The target is the surface-adhesin protein E-like domain-containing protein from Moraxella.

Target sequence: MKKFILASLLLASGQMALAANWVSTGISSDVLKETIEVDYDSISAYHFNSYDKDSYYVTAWVKTDFPTAQELSTGKLFRQAKSLWYVDCLGKRVTWGDTVYYGSNGDVVGSIKKSYVNTHSSSNWWDRVRADTIGEDVSEFICGVYDTKSKS

Starting minibinder sequence: RRGRLSKEELEEIFERKAKLIEEEYIEEIKKAGSSSKEKLKKLLKKFEKKLKDLEDEVYFNYKFLA

Predicted starting complex, target first:
Amino acid sequence: MKKFILASLLLASGQMALAANWVSTGISSDVLKETIEVDYDSISAYHFNSYDKDSYYVTAWVKTDFPTAQELSTGKLFRQAKSLWYVDCLGKRVTWGDTVYYGSNGDVVGSIKKSYVNTHSSSNWWDRVRADTIGEDVSEFICGVYDTKSKS
Amino acid sequence: RRGRLSKEELEEIFERKAKLIEEEYIEEIKKAGSSSKEKLKKLLKKFEKKLKDLEDEVYFNYKFLA
């Protein structure tokens, strides 16, 4: 009669699988030929000041796949990274939260965990988005998708 | 024809952020005062971990994502 326990397990697994919606950015460098995707469902905004709705940053998970293995400082090799981007769209600034590095078999081979990311508007942790970089293109993609989402 | 940060630009970013991490570490040491060896070892390990993570973030991750 009741399959509640099985349904709960399936829903929990399904929820985690449905939490990611990777969309291609079409952005790549000529050097690395990497594939860059953004998790559409992870895109959220946070206000620097609750009284100024135009003063905010956007967060999004970004997944990068490399055709050639890349090397961590530990010597371990990875072919995929997932990073949490913080993008100050008007200020043209970026900072990063957690990052997870995956080997060719899908195992985690390294990670950066940040229990705190200083996103204060005056924080020295923000980096300027630089012209003619992948970071510029990805930042603009994230901000454009958020803008579209917020108007629907 | 998207450019990447030069080696010099990456080193500048690393040095700037490493200084922020070092300043935090120095303040934590000052607050610890005459703490036990165990607490000081924890603070040192935390500092070393942050610098190692920064290296990967700046020289490998940032290089490929920015």
């Amino acid at each position: 009669m009741k399959k509640f326990i099985l349904a709960s397990l399936l829903l929990a697994s399904g929820q985690m699988a449905l939490a990611a919606n990777w969309v291609s950015t079409g952005i790549s460098s000529d050097v690395l030929k990497e594939t860059i995707e953004v998790d559409y469902d992870s895109i959220s905004a946070y206000h620097f000041n609750s009284y100024d709705k135009d003063s905010y940053y956007v967060t999004a998970w970004v997944k990068t796949d490399f055709p050639t293995a890349q090397e961590l400082s530990t010597g371990k090799l990875f072919r995929q990274a997932k990073s949490l981007w913080y993008v100050d769209c008007l200020g043209k600034r970026v900072t990063w939260g957690d990052t997870v590095y995956y080997g060719s078999n899908g195992d985690v081979v390294g990670s950066i965990k940040k229990s705190y990311v200083n996103t204060h508007s005056s924080s020295n942790w923000w980096d300027r988005v630089r012209a003619d970089t992948i970071g510029e293109d990805v930042s603009e993609f994230i901000c454009g998708v958020y803008d579209t989402k917020s108007k629907s | 024809r998207r450019g990447r940060l030069s080696k010099e630009e990456l080193e500048e970013i690393f040095e700037r952020k490493a200084k922020l991490i070092e300043e935090e570490y120095i303040e934590e040491i000052k607050k610890a005062g005459s703490s036990s060896k165990e607490k000081l070892k924890k603070l040192l390990k935390k500092f070393e971990k942050k610098l190692k993570d920064l290296e990967d973030e700046v020289y490998f991750n940032y290089k490929f994502l920015a």

All structures and effects described here are predictions from a structural model, plausible but not verified by experiment.

## Variant 1: positions 21, 39 and 58

With leucine in place of the binder's Ile21, valine in place of Lys39 and isoleucine in place of Val58, predicted affinity is essentially unchanged. Either isomer at position 21, in the first helix, rests against target Trp125, and the two second-helix positions make no lasting contact. The starting design remains the reference, the best design so far.

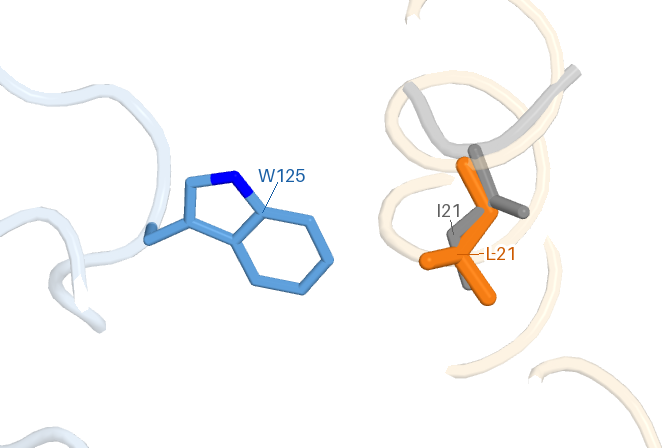
Leucine in place of Ile21 beside target Trp125, with the old side chain gray, the new one orange and the target blue. Throughout, dashed lines are the polar contacts of just the one model drawn; the description keeps to bonds found in a majority of the models.

## Variant 2: position 3

Serine in place of Gly3 comes out level with the reference in the prediction. This N-terminal loop residue keeps its backbone hydrogen bond to target Asp132 and adds another through its hydroxyl, which perhaps only replaces a bond to water. The mutation is not kept.

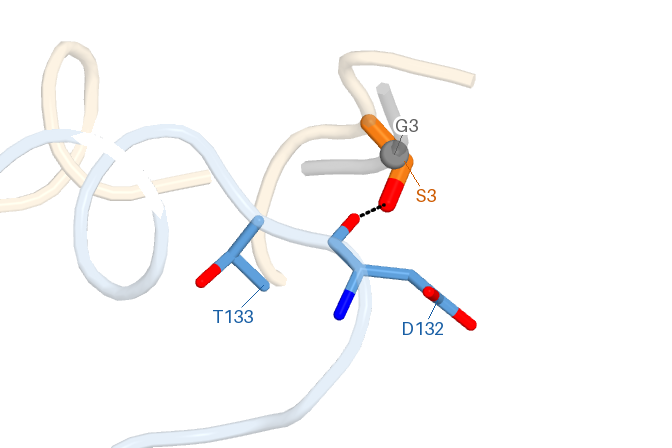
Serine in place of Gly3, with target Asp132 and Thr133.

## Variant 3: positions 4, 52 and 60

Methionine in place of Arg4, isoleucine in place of Lys52 and methionine in place of Phe60 are together expected to enhance affinity. In the loop, Arg4 only grazes the target, whereas Met4 settles against target Val31, and binder Gly3 gains a backbone hydrogen bond to target Ile134. Ile52 and Met60, in the second helix, make only glancing contact. The nonpolar pairing in the loop is the likeliest explanation, though no mutation is tested alone. This variant becomes the reference.

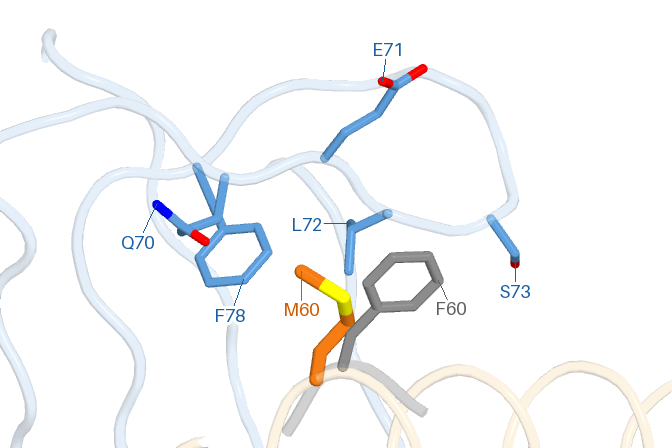
Methionine in place of Phe60, near target Gln70, Glu71 and Phe78.

## Variant 4: positions 21, 59 and 60

Leucine in place of Ile21, lysine in place of Tyr59 and phenylalanine in place of Met60 come out ahead in the prediction. Lys59 donates a hydrogen bond to the backbone of target Glu71, where tyrosine has no stable partner. The restored Phe60 lies against target Gln70 and Phe78, a suitable setting for an aromatic ring, and Leu21 keeps the contact with target Trp125.

The binder also shifts, bringing its Asn61 to target Ser83 and its Phe64 to target Trp85, so the gain may belong to the new fit as a whole. All three mutations are carried into the new reference.

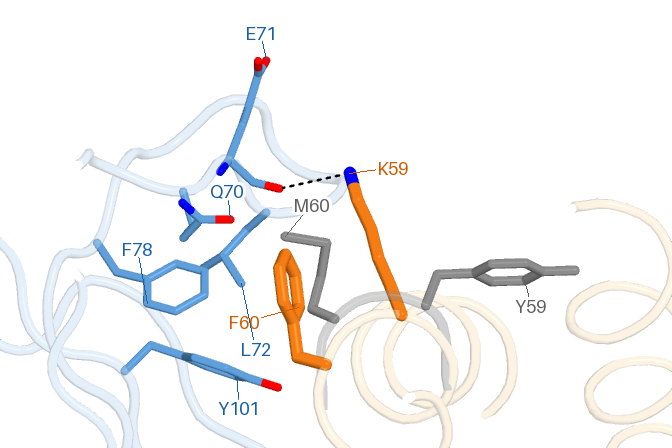
Phenylalanine in place of Met60 and lysine in place of Tyr59, near target Gln70, Glu71 and Phe78.

## Variant 5: position 17

Methionine in place of Lys17 is expected to reduce affinity. From the first helix, the lysine hydrogen-bonds to the backbone of target Asn124 and Trp125, leans on that tryptophan and forms a salt bridge with target Asp127. Methionine preserves only the packing. The lost polar contacts are a tempting explanation, but one substitution cannot separate their loss from a cost of methionine itself.

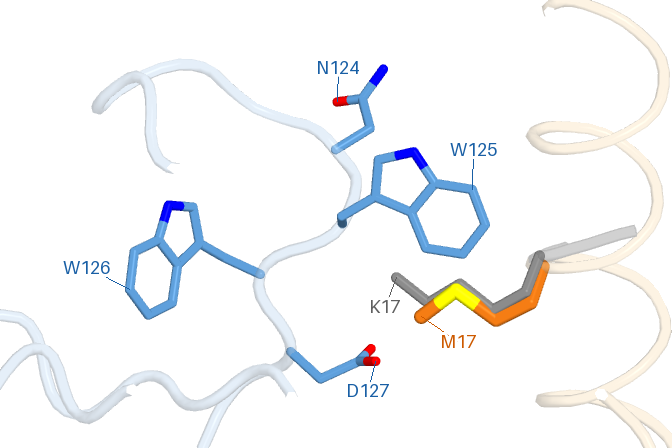
Methionine in place of Lys17, with target Asn124 through Asp127.

## Variant 6: positions 20, 64 and 65

Lysine in place of Leu20, histidine in place of Phe64 and lysine in place of Leu65 are strongly disfavored by the calculation. No reliable binding arrangement emerges. In the reference, each original residue meets a target tryptophan: Leu20 meets Trp125, Phe64 meets Trp85 and Leu65 meets Trp96. Polar replacements probably undermine hydrophobic packing on both helices at once.

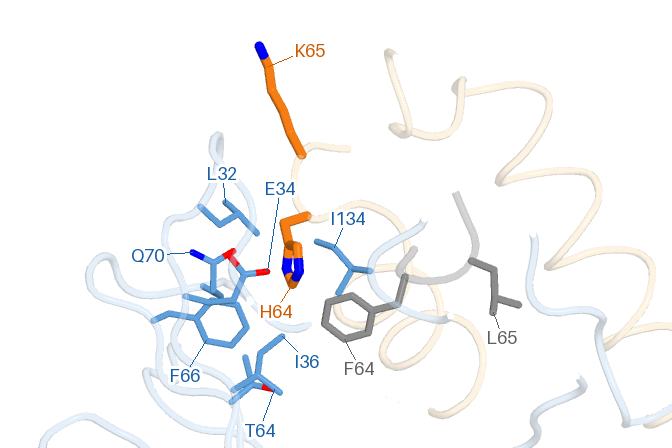
Lysine in place of Leu65 and histidine in place of Phe64, laid onto the reference pose near target Leu32, Ile36, Phe66 and Ile134.

## Variant 7: positions 17, 60 and 61

With phenylalanine in place of Lys17, histidine in place of Phe60 and glutamine in place of Asn61, predicted affinity is lower. Phe17 retains packing but none of the lysine's polar bonds, while His60 still reaches target Phe78 and bonds to the backbone of target Glu71. Asn61 hydrogen-bonds to target Ser83 and Thr99, which the longer glutamine merely brushes. That site may be sensitive to length, although the three effects cannot be separated.

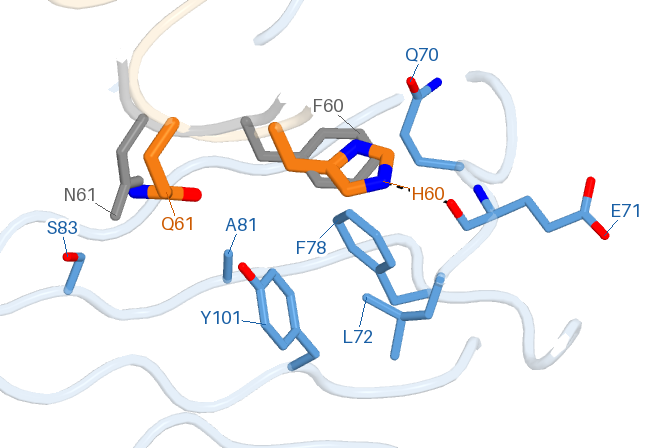
Histidine in place of Phe60 and glutamine in place of Asn61, near target Glu71, Phe78 and Ser83.

## Variant 8: positions 20, 53 and 56

Glutamine in place of Leu20, isoleucine in place of Asp53 and valine in place of Asp56 come out far behind in the prediction. The binder cannot be placed with confidence, so only the old contacts offer clues. Valine cannot reproduce the hydrogen bonds from Asp56, in the second helix, to target Ser73, and glutamine is presumably a poorer partner than leucine for target Trp125.

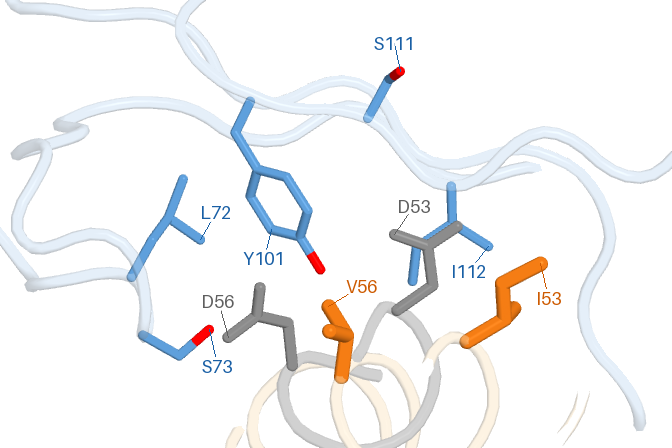
Valine in place of Asp56 and isoleucine in place of Asp53, near target Leu72, Ser73 and Ile112.

## Variant 9: position 63

Predicted affinity is higher with arginine in place of Lys63. Near the end of the second helix, the lysine only skims the target, but arginine forms a salt bridge with target Glu34 and lies against target Leu32. Since the charge is the same, the gain probably comes from the greater reach and flat guanidinium group. This variant is now the reference.

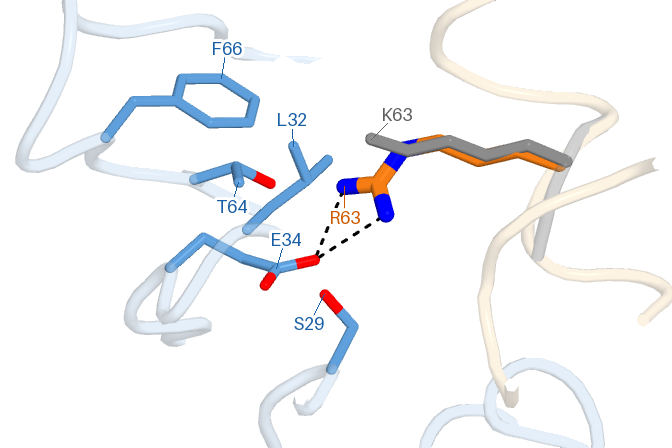
Arginine in place of Lys63, near target Leu32, Glu34 and Phe66.

## Variant 10: positions 56, 62 and 63

Histidine in place of Asp56, arginine in place of Tyr62 and alanine in place of Arg63 are expected to reduce affinity sharply. His56 keeps a hydrogen bond to target Ser73 but loses the one to its backbone. Arg62 gives up the tyrosine's packing against target Trp96, and Ala63 cannot form the salt bridge to target Glu34. Any of these second-helix losses could contribute.

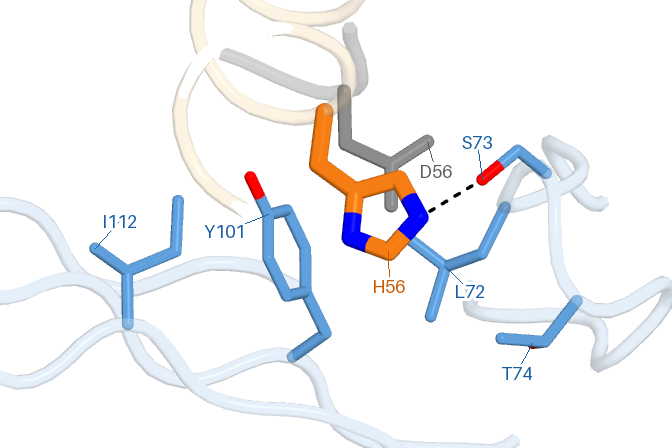
Histidine in place of Asp56, near target Leu72, Ser73 and Thr74.

## Variant 11: positions 3, 53 and 55

Aspartate in place of Gly3, tyrosine in place of Asp53 and alanine in place of Glu55 are disfavored by the calculation. Asp3 gains a hydrogen bond to the backbone of target Asp30 but brings two negative charges together, and binder Arg2 loses its hold on target Thr133, Ile134 and Asp137. Tyr53 still meets target Ile112 and position 55 has little contact to lose, so the loop is the likelier source of trouble.

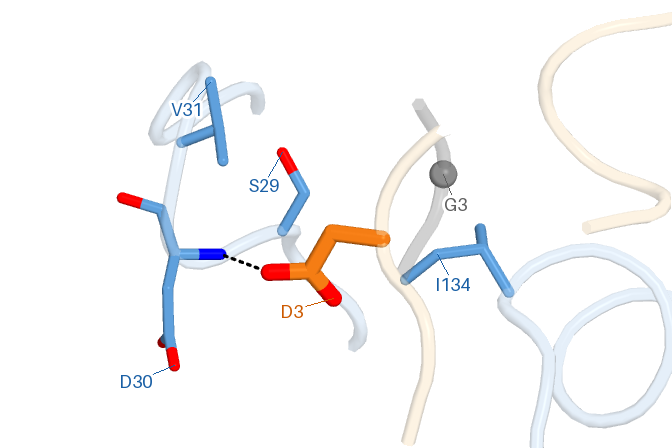
Aspartate in place of Gly3, near target Ser29 and Asp30.

## Variant 12: position 65

With lysine in place of Leu65 alone, predicted affinity is far lower. At the tip of the second helix, leucine sits against target Trp96 and Asp127. Lysine finds no stable contact despite that nearby carboxylate, and contacts rearrange as far away as the binder's N-terminal loop. This suggests that position 65 is a hydrophobic anchor, where burying a charge would be costly.

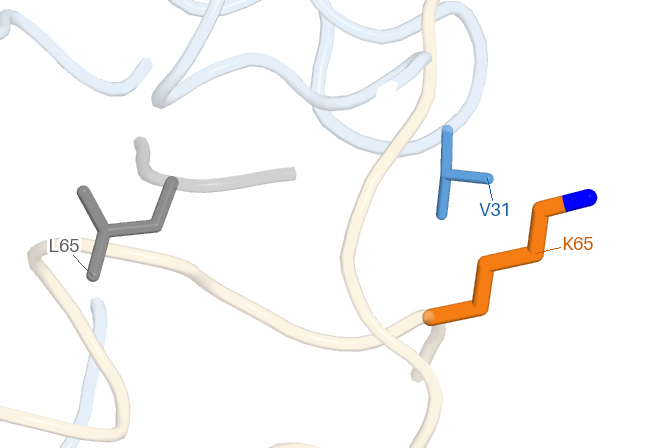
Lysine in place of Leu65, with the old binder laid onto the new pose and target Val31 drawn.

## Variant 13: positions 20, 56 and 65

Valine in place of Leu20, asparagine in place of Asp56 and glutamate in place of Leu65 fall far behind in the prediction. Asn56 preserves the hydrogen bonds to target Ser73, but the shorter Val20 no longer reaches target Trp125, and Glu65 leaves target Trp96. Neither charge appears to suit position 65, though Val20 may share the blame.

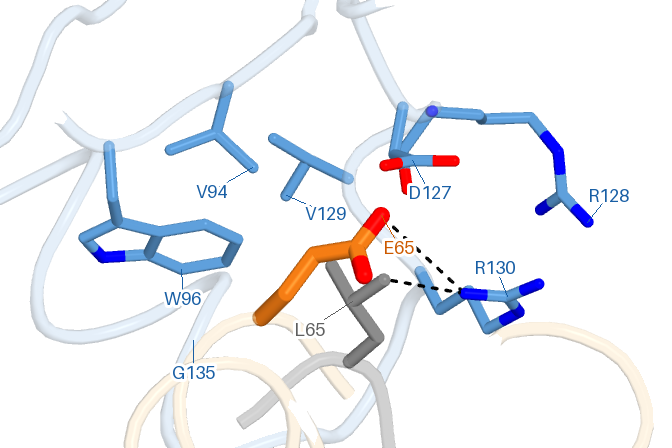
Glutamate in place of Leu65, near target Val94, Trp96 and Asp127.

## Variant 14: position 11

Lysine in place of Glu11 leaves predicted affinity about the same. Neither side chain engages the target from this part of the first helix, which probably explains why reversing the charge matters so little. The reference stands.

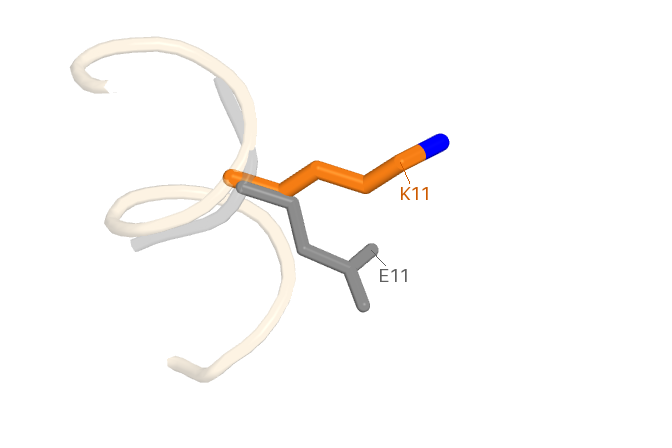
Lysine in place of Glu11, with no target residue close enough to draw.

## Variant 15: positions 60, 63 and 65

Glutamine in place of Phe60, phenylalanine in place of Arg63 and glutamine in place of Leu65 are heavily disfavored by the calculation. Gln60 trades the patch around target Phe78 for a hydrogen bond to target Tyr101. Phe63 keeps target Leu32 but forfeits the salt bridge, and Gln65 loses target Trp96. Even a neutral polar residue seems a poor fit at 65, although it is not tested alone.

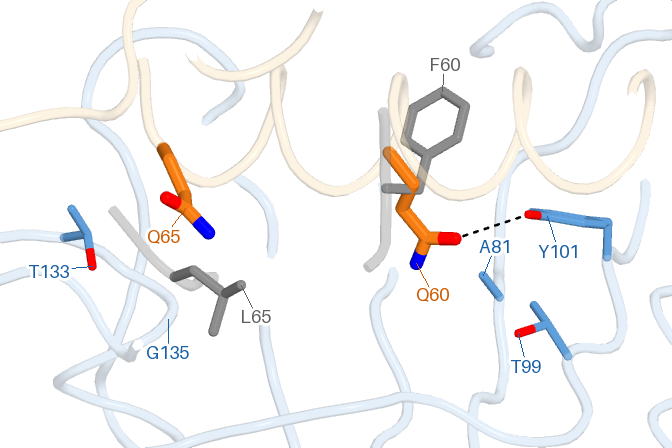
Glutamines in place of Leu65 and Phe60, with the old binder laid onto the new pose near target Tyr101, Thr133 and Gly135.

## Variant 16: position 17

Valine in place of Lys17 comes out roughly even in the prediction and is not kept. Like methionine in variant 5, it touches target Trp125 and gives up the hydrogen bonds and salt bridge. Those polar contacts therefore look dispensable, and the contacts do not explain why methionine fares worse.

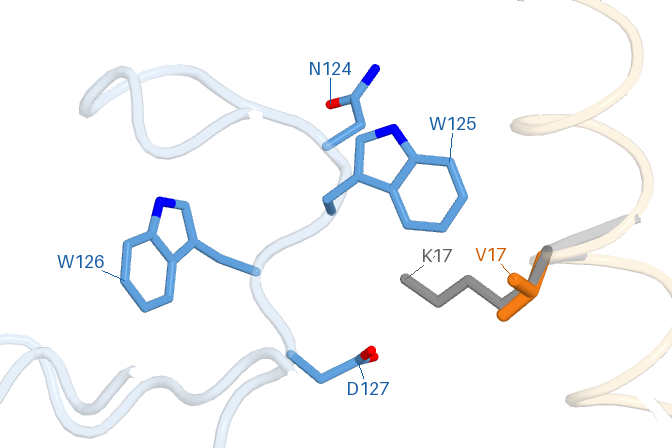
Valine in place of Lys17, with target Asn124 through Asp127.

## Variant 17: position 50

Glutamine in place of Lys50 is expected to have little effect on affinity. This second-helix position has no persistent partner on the target with either residue, and the reference is unchanged.

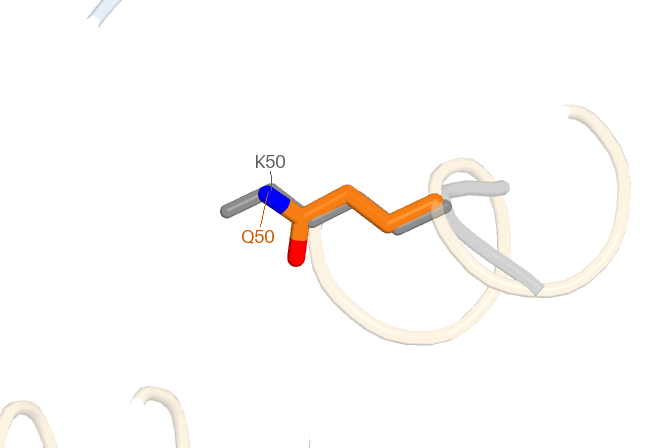
Glutamine in place of Lys50, with no target residue near enough to show.

## Variant 18: positions 20, 53 and 63

With valine in place of Leu20, leucine in place of Asp53 and methionine in place of Arg63, predicted affinity is much lower. Leu53 maintains contact with target Ile112, and Met63 with target Leu32, but the salt bridge to target Glu34 disappears. Val20 comes off target Trp125, as do binder Lys17 and Leu21. A loosened first helix and the missing charge pair are both plausible causes.

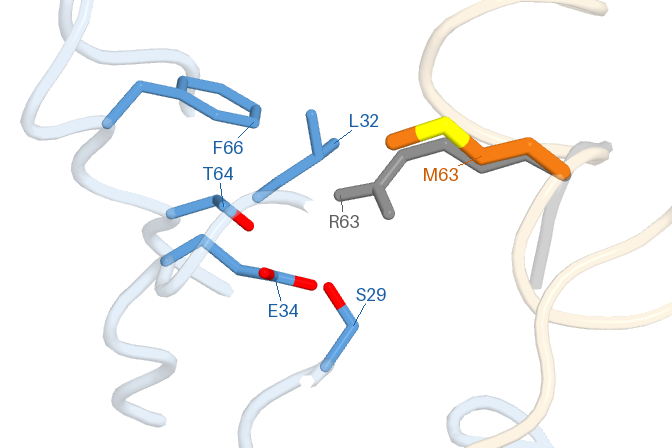
Methionine in place of Arg63, near target Leu32 and Glu34.

## Variant 19: positions 2, 64 and 65

Glutamate in place of Arg2, valine in place of Phe64 and methionine in place of Leu65 are neither favored nor disfavored by the calculation. Glu2 loses the salt bridge to target Asp137 but finds packing and a backbone hydrogen bond at target Val31. Val64 still meets target Trp85 and Ile134, while Met65 lies among target Val94, Trp96 and Val129. Nonpolar character seems to matter more here than exact shape. The reference is retained.

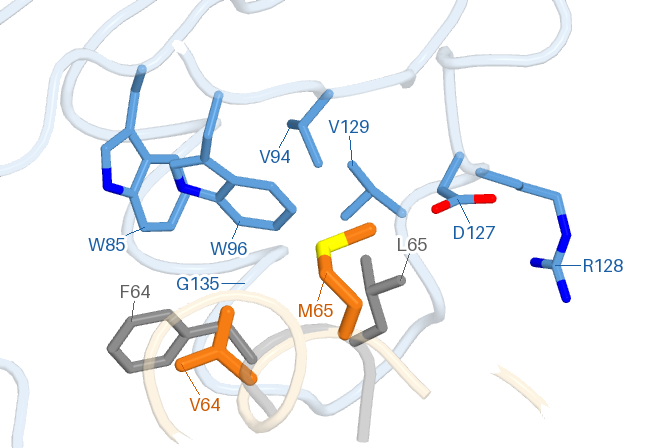
Valine in place of Phe64 and methionine in place of Leu65, near target Trp85, Val94, Trp96 and Val129.

## The resulting design

The best design is variant 9, which comes out far ahead of the start in the prediction. It carries Met4, Leu21, Ile52, Lys59 and Arg63, with the original Phe60 restored.

Final sequence: RRGMLSKEELEEIFERKAKLLEEEYIEEIKKAGSSSKEKLKKLLKKFEKKLIDLEDEVKFNYRFLA

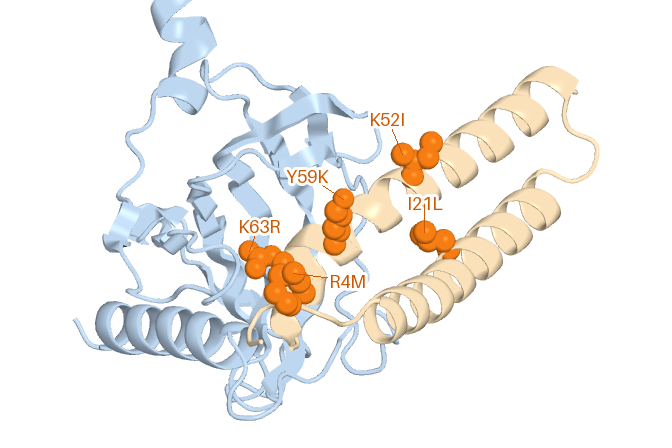
The final complex, with the target pale blue, the binder pale orange and side chains that differ from the start as orange spheres.

## What this target wants

The predictions favor a hydrophobic end to the binder's second helix, with position 64 against target Trp85 and Ile134 and position 65 against target Trp96. Phenylalanine with leucine serves, and so apparently does valine with methionine. Arginine is preferred at 63, where it reaches target Glu34.

With less direct evidence, they also favor aromatic residues at 60 and 62, asparagine at 61 for target Ser83 and Thr99, and a hydrogen-bond acceptor at 56 for target Ser73. On the first helix, Leu20 and an aliphatic residue at 21 cover target Trp125. Binder Met4 and Lys59 add contacts within favored combinations, while positions 11 and 50 tolerate the changes tried, and 17 accepts valine better than methionine.

The clearest thing to avoid is a charge at position 65. The predictions also go against combinations that put glutamine there, shorten Leu20 or make it polar, remove the positive charge at 63, or set an acidic residue beside target Asp30.